The starting design was a nanobody modelled against acyl carrier protein from Agathobacter. All structures and binding effects described here were computed, and none was measured.

Target sequence: MSTREQLMEILEELRPDIDFENEQALIDDHIMESFDVVALVSSLADEFDITVRPKDLLPKNFNNVDAMVELIERLMEE

Starting nanobody, numbered sequentially along the chain: QVQLQESGGGLVQAGGSLRLSCAASERGFRILITGWFRQAPGREREFLAQISVADGSTYYAESVKDRTTISRDNAKNTVYLEMNNLNADDTGIYFCAAIATSPSDDDNPKIYWGQGTQVTVSS

Modelled complex:
């Protein structure tokens, strides 16, 4: 499966009520909150064998699925 | 690790109020945020409110913010949830949760959950 497909499975398990494919301001519009982000980061670390550091915890990295994919792929190369 | 103990649940009359407590045993961990969730049977866990330990700032789910208050007693290391004007839709298990870091890994916050306390609203 692609990075995007794996991420979408994680997001749908985390918050099945959110239309992640169409949201562009998940953080800025408070659609996802602190507990959602911490749970997501934990799942990303496990699934992709990456470490999300405090410097990566920026709204621009989590406001939409495309940004999350870009972050994940960058962290996998480090 | 953080351990959280909810109390204050039970049977409540419609139109009444609840006041739940979440006592934390930090065991060397640093709690950053404490929150309350609830879950009705057959439904997904729902965020209600959170409070930041650092500055006391609060955030509430829109559906309940007009009748809900979260607060913290620093001396007792306890977080409270008060909710007024209860109705049958408020029945469920109420969970306390904390975002906390261990002393050995201060950059890696995790979520810790309490066991939950049942609240039942009757007419």
């Amino acid at each position: 499966m692609s990075t995007r497909e794996q991420l979408m499975e994680i997001l749908e398990e985390l918050r099945p009520d959110i239309d992640f494919e169409n949201e562009q301001a998940l953080i800025d519009d408070h659609i996802m909150e602190s507990f959602d982000v911490v749970a997501l980061v934990s799942s990303l670390a496990d699934e992709f064998d990456i470490t999300v550091r405090p410097k990566d915890l920026l709204p621009k990295n989590f406001n939409n699925v495309d940004a999350m994919v870009e972050l994940i792929e960058r962290l996998m190369e480090e | 690790q953080v351990q959280l103990q909810e109390s204050g649940g039970g049977l409540v009359q419609a139109g009444g109020s609840l006041r739940l407590s979440c006592a934390a045993s930090e065991r060397g961990f640093r709690i950053l945020i404490t929150g309350w969730f609830r879950q009705a049977p057959g439904r997904e866990r729902e965020f209600l409110a959170q409070i930041s330990v650092a500055d006391g700032s609060t955030y509430y789910a829109e559906s309940v913010k007009d009748r809900t208050t979260i607060s913290r007693d620093n001396a007792k290391n306890t977080v409270y949830l008060e909710m007024n004007n209860l109705n049958a839709d408020d029945t469920g298990i109420y969970f306390c949760a904390a975002i906390a870091t261990s002393p050995s890994d201060d950059d890696n916050p995790k979520i810790y959950w309490g066991q939950g306390t049942q609240v039942t609203v009757s007419s």

The nanobody sat around the target's helical residue F35, surrounding its ring with I33 from CDR1, F37 from the framework, and A97, I99 and I111 from CDR3. I99 also reached target S34 and V38, and I111 reached V38 and A39. Toward the edges, CDR2 residue Y59 lay against target H30 and E33, hydrogen bonding to the latter, while CDR3 residue D107 rested on target P54. This was the first working design, the reference for each variant until a better one replaced it.

## Variant 1: I111->L

Relative to the working design, I111->L in CDR3 was predicted to be very detrimental to binding. Isoleucine had packed against target F35, V38 and A39, but with leucine no reliable pose emerged. The two are equally large and similarly hydrophobic, so the position of the branch probably mattered.

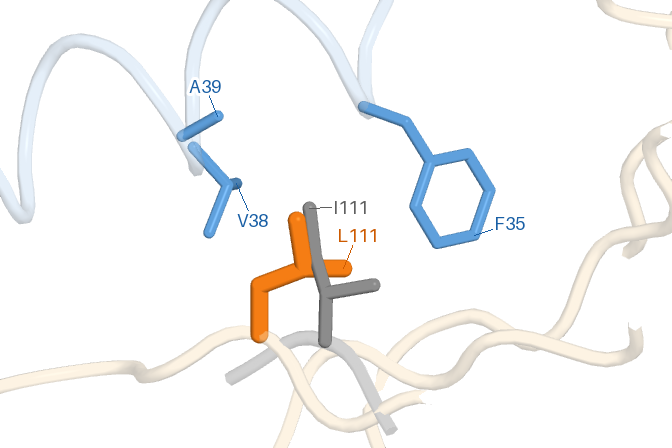
Binder mutation I111->L beside target F35, V38 and A39, with the old side chain gray, the new one orange and target residues blue. Throughout, dashed lines are the polar contacts of just the one model drawn; the description keeps to bonds found in a majority of the models.

## Variant 2: Y59->N

The model suggested that Y59->N in CDR2 left affinity about where it was. Asparagine kept the hydrogen bond to target E33 but gave up the ring's packing on H30 and E33, which apparently contributed little. The working design kept its tyrosine.

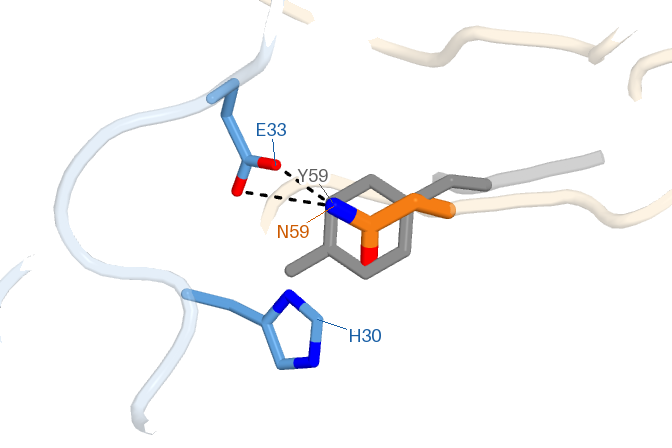
Binder mutation Y59->N with target H30 and E33.

## Variant 3: D105->L

Our calculations indicated that D105->L in CDR3 favored complex formation. Aspartate had made no lasting target contact, and leucine only grazed target P54. The larger changes came nearby: binder N108 now packed on target V41 and binder P109 on target L57, while binder D107 loosened from P54. Replacing a charge with a nonpolar group may have let the loop settle differently. This variant became the working design.

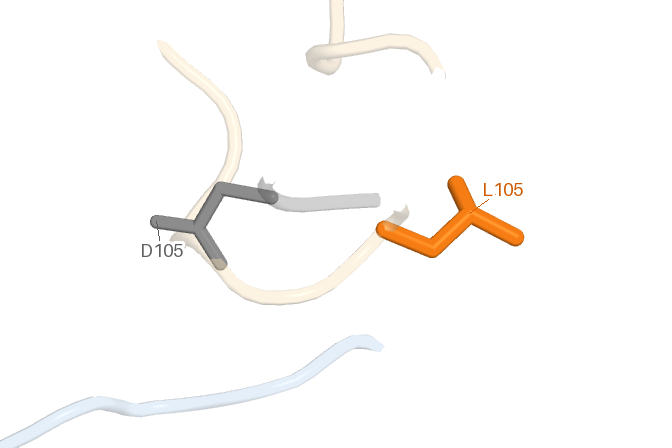
Binder mutation D105->L, with the previous binder overlaid on the new pose and no target residue close enough to draw.

## Variant 4: I111->L

With I111->L in this new background, the nanobody was predicted to associate less readily. Leucine held on to target F35 but lost V38 and A39. Binder F47 gained packing on target F35, and binder N108 gained packing on target T51 and a hydrogen bond to the V52 backbone, yet these did not compensate. Isoleucine, branched nearer its backbone, seemed to fit the helix surface better and was retained.

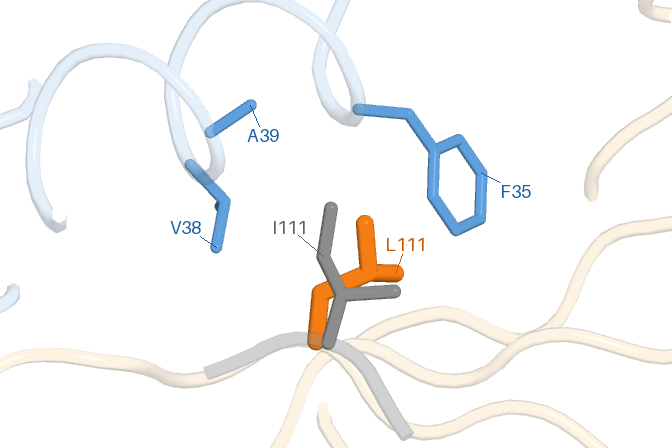
Binder mutation I111->L with target F35, V38 and A39.

## Variant 5: G35->Y

G35->Y in CDR1 was judged likely to be highly detrimental to binding, and was dropped. Binder G35 had just brushed target F35, and the tyrosine variant could not be placed with confidence. Glycine has no side chain, so it plausibly left room that the target's ring needed.

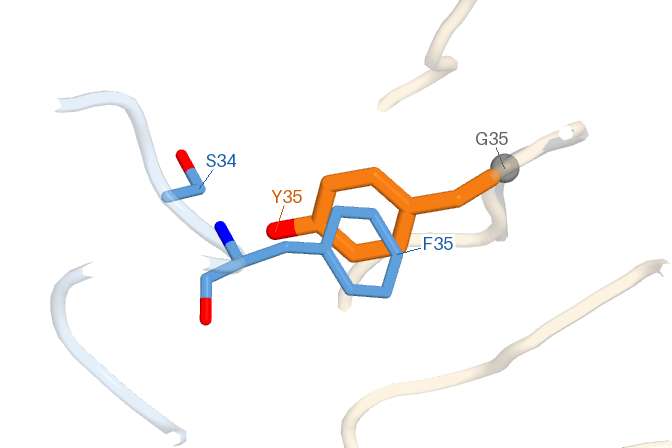
The binder's G35->Y variant overlaid on the earlier design's pose, with target S34 and F35.

## Variant 6: L105->R

The model suggested that L105->R lowered affinity. Arginine lost leucine's light touch on target P54 and found no stable partner, although binder N108 gained a hydrogen bond to the target V52 backbone. Both charged residues had now fared worse than leucine, suggesting a preference for nonpolar character here. Leucine stayed.

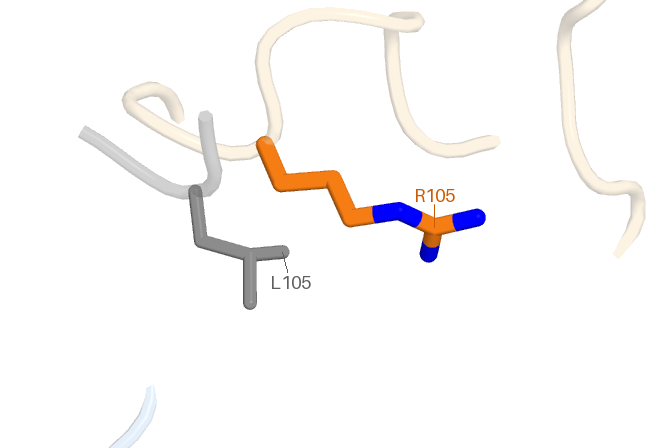
Binder mutation L105->R, with no target residue near enough to draw.

## Variant 7: G35->D

Our calculations indicated that G35->D strongly disfavored complex formation, so it was set aside. Glycine's slight contact with target F35 gave way to an uncertain pose. Aspartate is much smaller than tyrosine, but it could still crowd the ring, and it would bring a charge into a hydrophobic pocket.

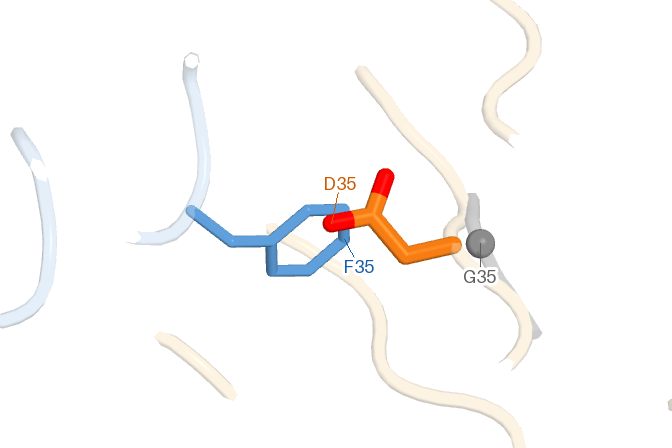
The binder's G35->D variant placed on the earlier design's pose, with target F35.

## Variant 8: D107->Y

The variant carrying D107->Y in CDR3 was predicted to associate less readily than the working design, and was not kept. Aspartate had skimmed target T51 and P54, whereas tyrosine skimmed only P54. The large ring brought no new packing, though so small a change in contacts hardly explained the decline.

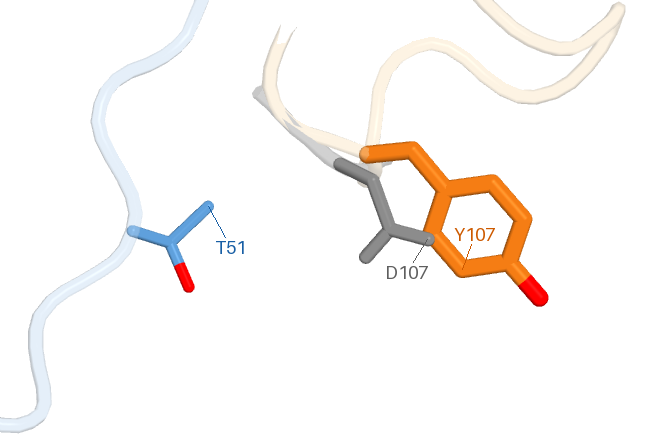
Binder mutation D107->Y with target T51.

## Variant 9: G35->W

G35->W was computed to be severely detrimental to binding and was discarded. Where glycine had sat just within reach of target F35, tryptophan left the model without a dependable pose. Aromatic rings often pack well together, but there was probably no space here for another.

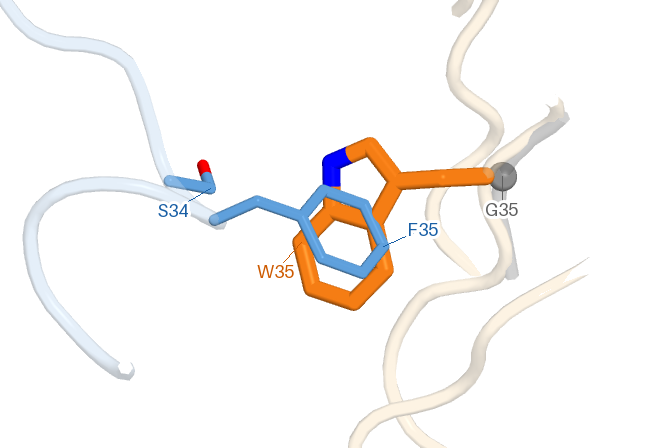
The binder's G35->W variant superimposed on the earlier design's pose, with target S34 and F35.

## Variant 10: L105->F

The model suggested that L105->F left affinity roughly unchanged. Phenylalanine packed properly against target P54, which leucine had only grazed. This fitted a preference for nonpolar residues, while showing that closer contact need not bring a predicted gain. The working design retained leucine.

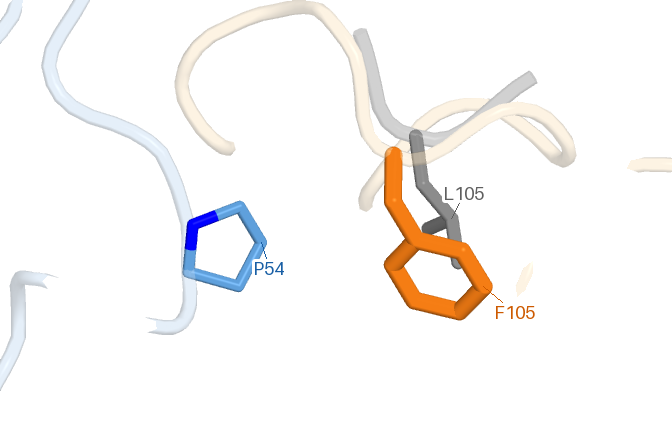
Binder mutation L105->F with target P54.

## Variant 11: S102->T

Our calculations indicated that S102->T in CDR3 favored complex formation. Neither serine nor threonine touched the target consistently, so the contacts offered no explanation. Threonine's extra methyl group may have restricted the loop's shape, but that is conjecture. The mutation joined D105->L in the working design.

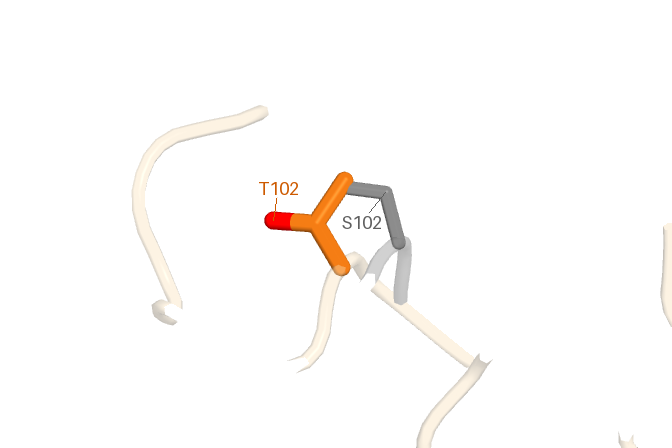
Binder mutation S102->T, with no target residue close enough to show.

## Variant 12: G35->Y

With G35->Y in the updated working design, the nanobody was predicted to associate far less readily. Glycine had still been brushing target F35, and tyrosine again yielded no trustworthy pose. The change in CDR3 had apparently made no extra room here, and glycine stayed.

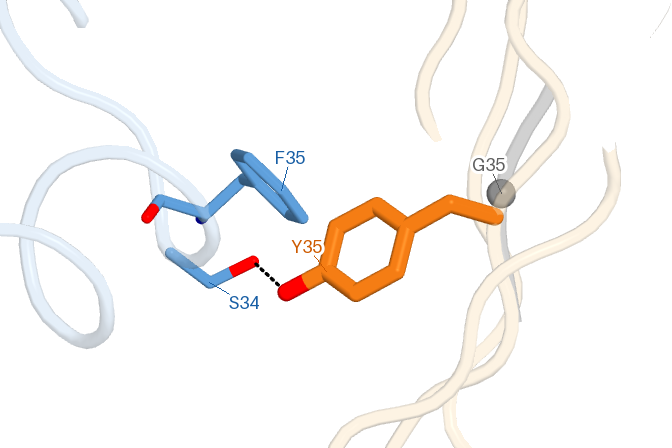
Binder mutation G35->Y with target S34 and F35.

## Variant 13: D107->L

D107->L was predicted to be very detrimental to binding. Aspartate had lightly touched the target stretch of T51, V52, R53 and P54, while leucine only brushed P54. Since tyrosine had also fared poorly, aspartate may have supported the loop's shape or complemented the positive charge of target R53, although no salt bridge was seen. Aspartate was retained.

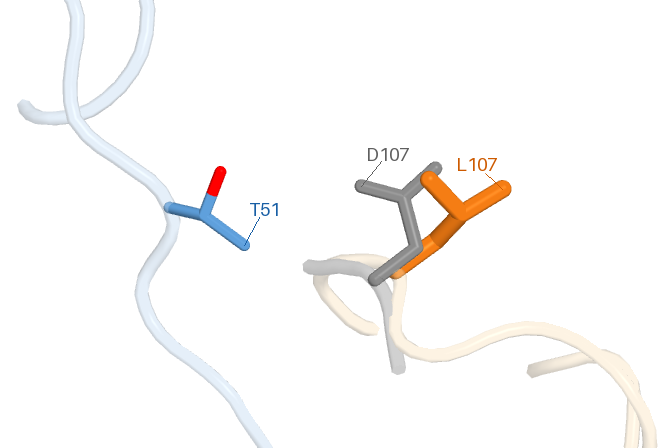
Binder mutation D107->L with target T51.

## Variant 14: N108->P

The model suggested that N108->P in CDR3 lowered affinity, and it was not adopted. Asparagine had packed on target V41, whereas proline merely skimmed V52 and P54. Binder Q50 also lost its hydrogen bond to target S34, and binder L105 and P109 lost their packing on target P54 and V38, respectively. Placing a rigid proline directly before P109 may have bent the loop out of position.

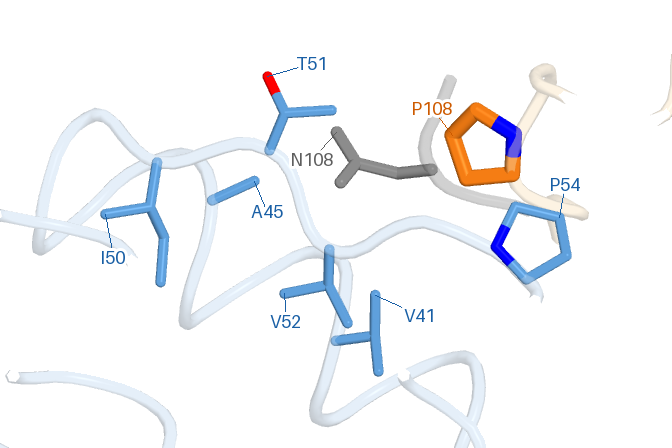
Binder mutation N108->P with target V41, A45, I50, T51, V52 and P54.

## Variant 15: G35->I

Our calculations indicated that G35->I strongly disfavored complex formation, so glycine remained. Unlike glycine, isoleucine made no lasting contact with target F35. Binder I33 and A97 lost their packing on that ring, and binder Y59 lost its hydrogen bond to target E33. Aromatic, acidic and aliphatic replacements had all fared badly, pointing to lack of space as the likely common cause.

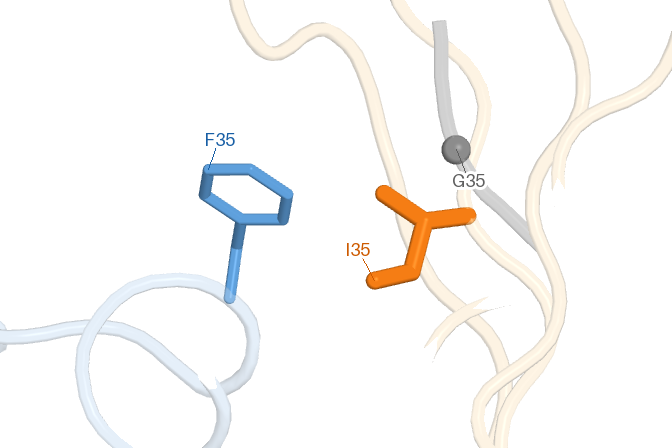
Binder mutation G35->I with target F35.

## Variant 16: I99->L

The variant with I99->L in CDR3 was predicted to associate much less readily, and was dropped. Leucine packed on target S34, F35 and V38 just as isoleucine had, so the contacts did not account for the difference. As at binder position 111, the precise shape of the side chain may have been what counted.

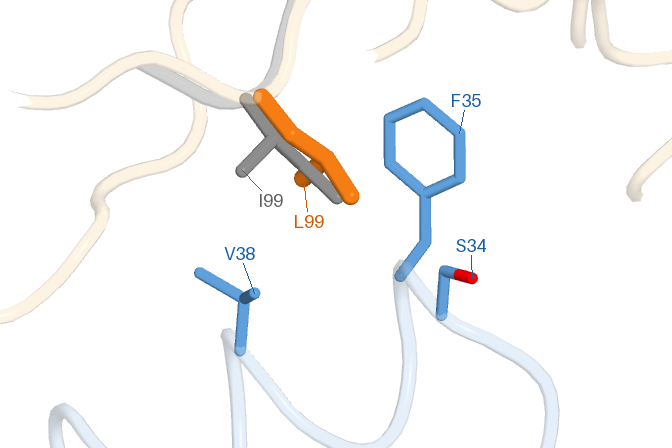
Binder mutation I99->L with target S34, F35 and V38.

## Variant 17: N108->T

N108->T was judged likely to benefit binding. Threonine kept asparagine's packing on target V41, extended it to A45 and V52, and hydrogen bonded to the V52 backbone. The backbone of binder P109 also gained a hydrogen bond to target S42. Threonine offers both a methyl group and a hydroxyl, which plausibly suited a nonpolar patch bordered by exposed backbone. Asparagine had bonded to V52 in variants 4 and 6 without rescuing them, so that bond alone was probably not enough. The mutation was kept.

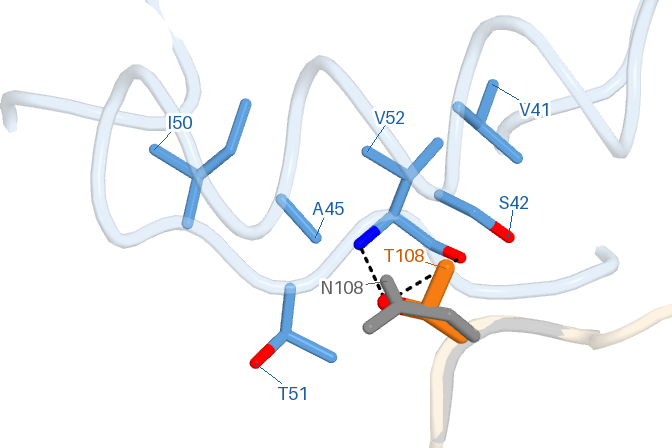
Binder mutation N108->T with target V41, S42, A45, I50, T51 and V52.

## What this target wants from a binder

The best design overall combined D105->L, S102->T and N108->T. It was predicted to bind far better than the starting design, with a confidently modelled interface.

Final sequence: QVQLQESGGGLVQAGGSLRLSCAASERGFRILITGWFRQAPGREREFLAQISVADGSTYYAESVKDRTTISRDNAKNTVYLEMNNLNADDTGIYFCAAIATTPSLDDTPKIYWGQGTQVTVSS

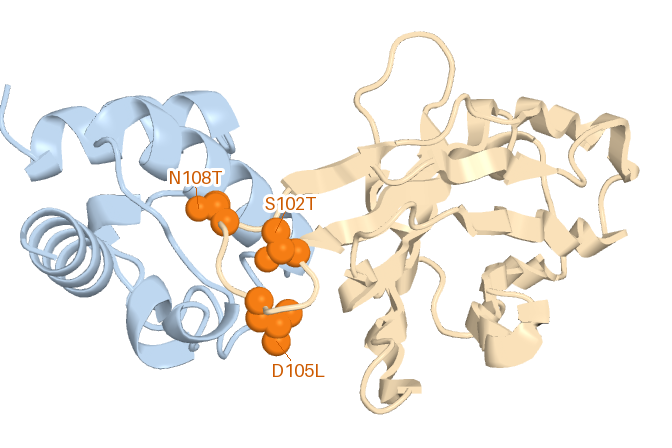
The whole final complex, with the target pale blue, the binder pale orange and side chains that differ from the start shown as orange spheres.

Above all, the predictions favor a close-fitting hydrophobic pocket for target F35, lined by binder I33, F37, A97, I99 and I111. They favor isoleucine at binder positions 99 and 111, which also cover target V38, and glycine at binder position 35, apparently to keep the pocket open.

Beside that pocket, they favor a CDR3 that lies across target V41, A45, V52, P54 and L57. A small side chain able both to pack and to hydrogen bond suits binder position 108, with P109 packing next to it. Position 105 prefers a nonpolar residue, leucine or phenylalanine, while aspartate at 107 and threonine at 102 are favored for less clear reasons. At the polar edge, binder Q50 bonds to target S34, and binder position 59 accepts either tyrosine or asparagine.

The predictions argue against adding a side chain at binder position 35, swapping isoleucine for leucine at 99 or 111, placing a charge at 105, putting bulky hydrophobic residues at 107, or introducing proline at 108.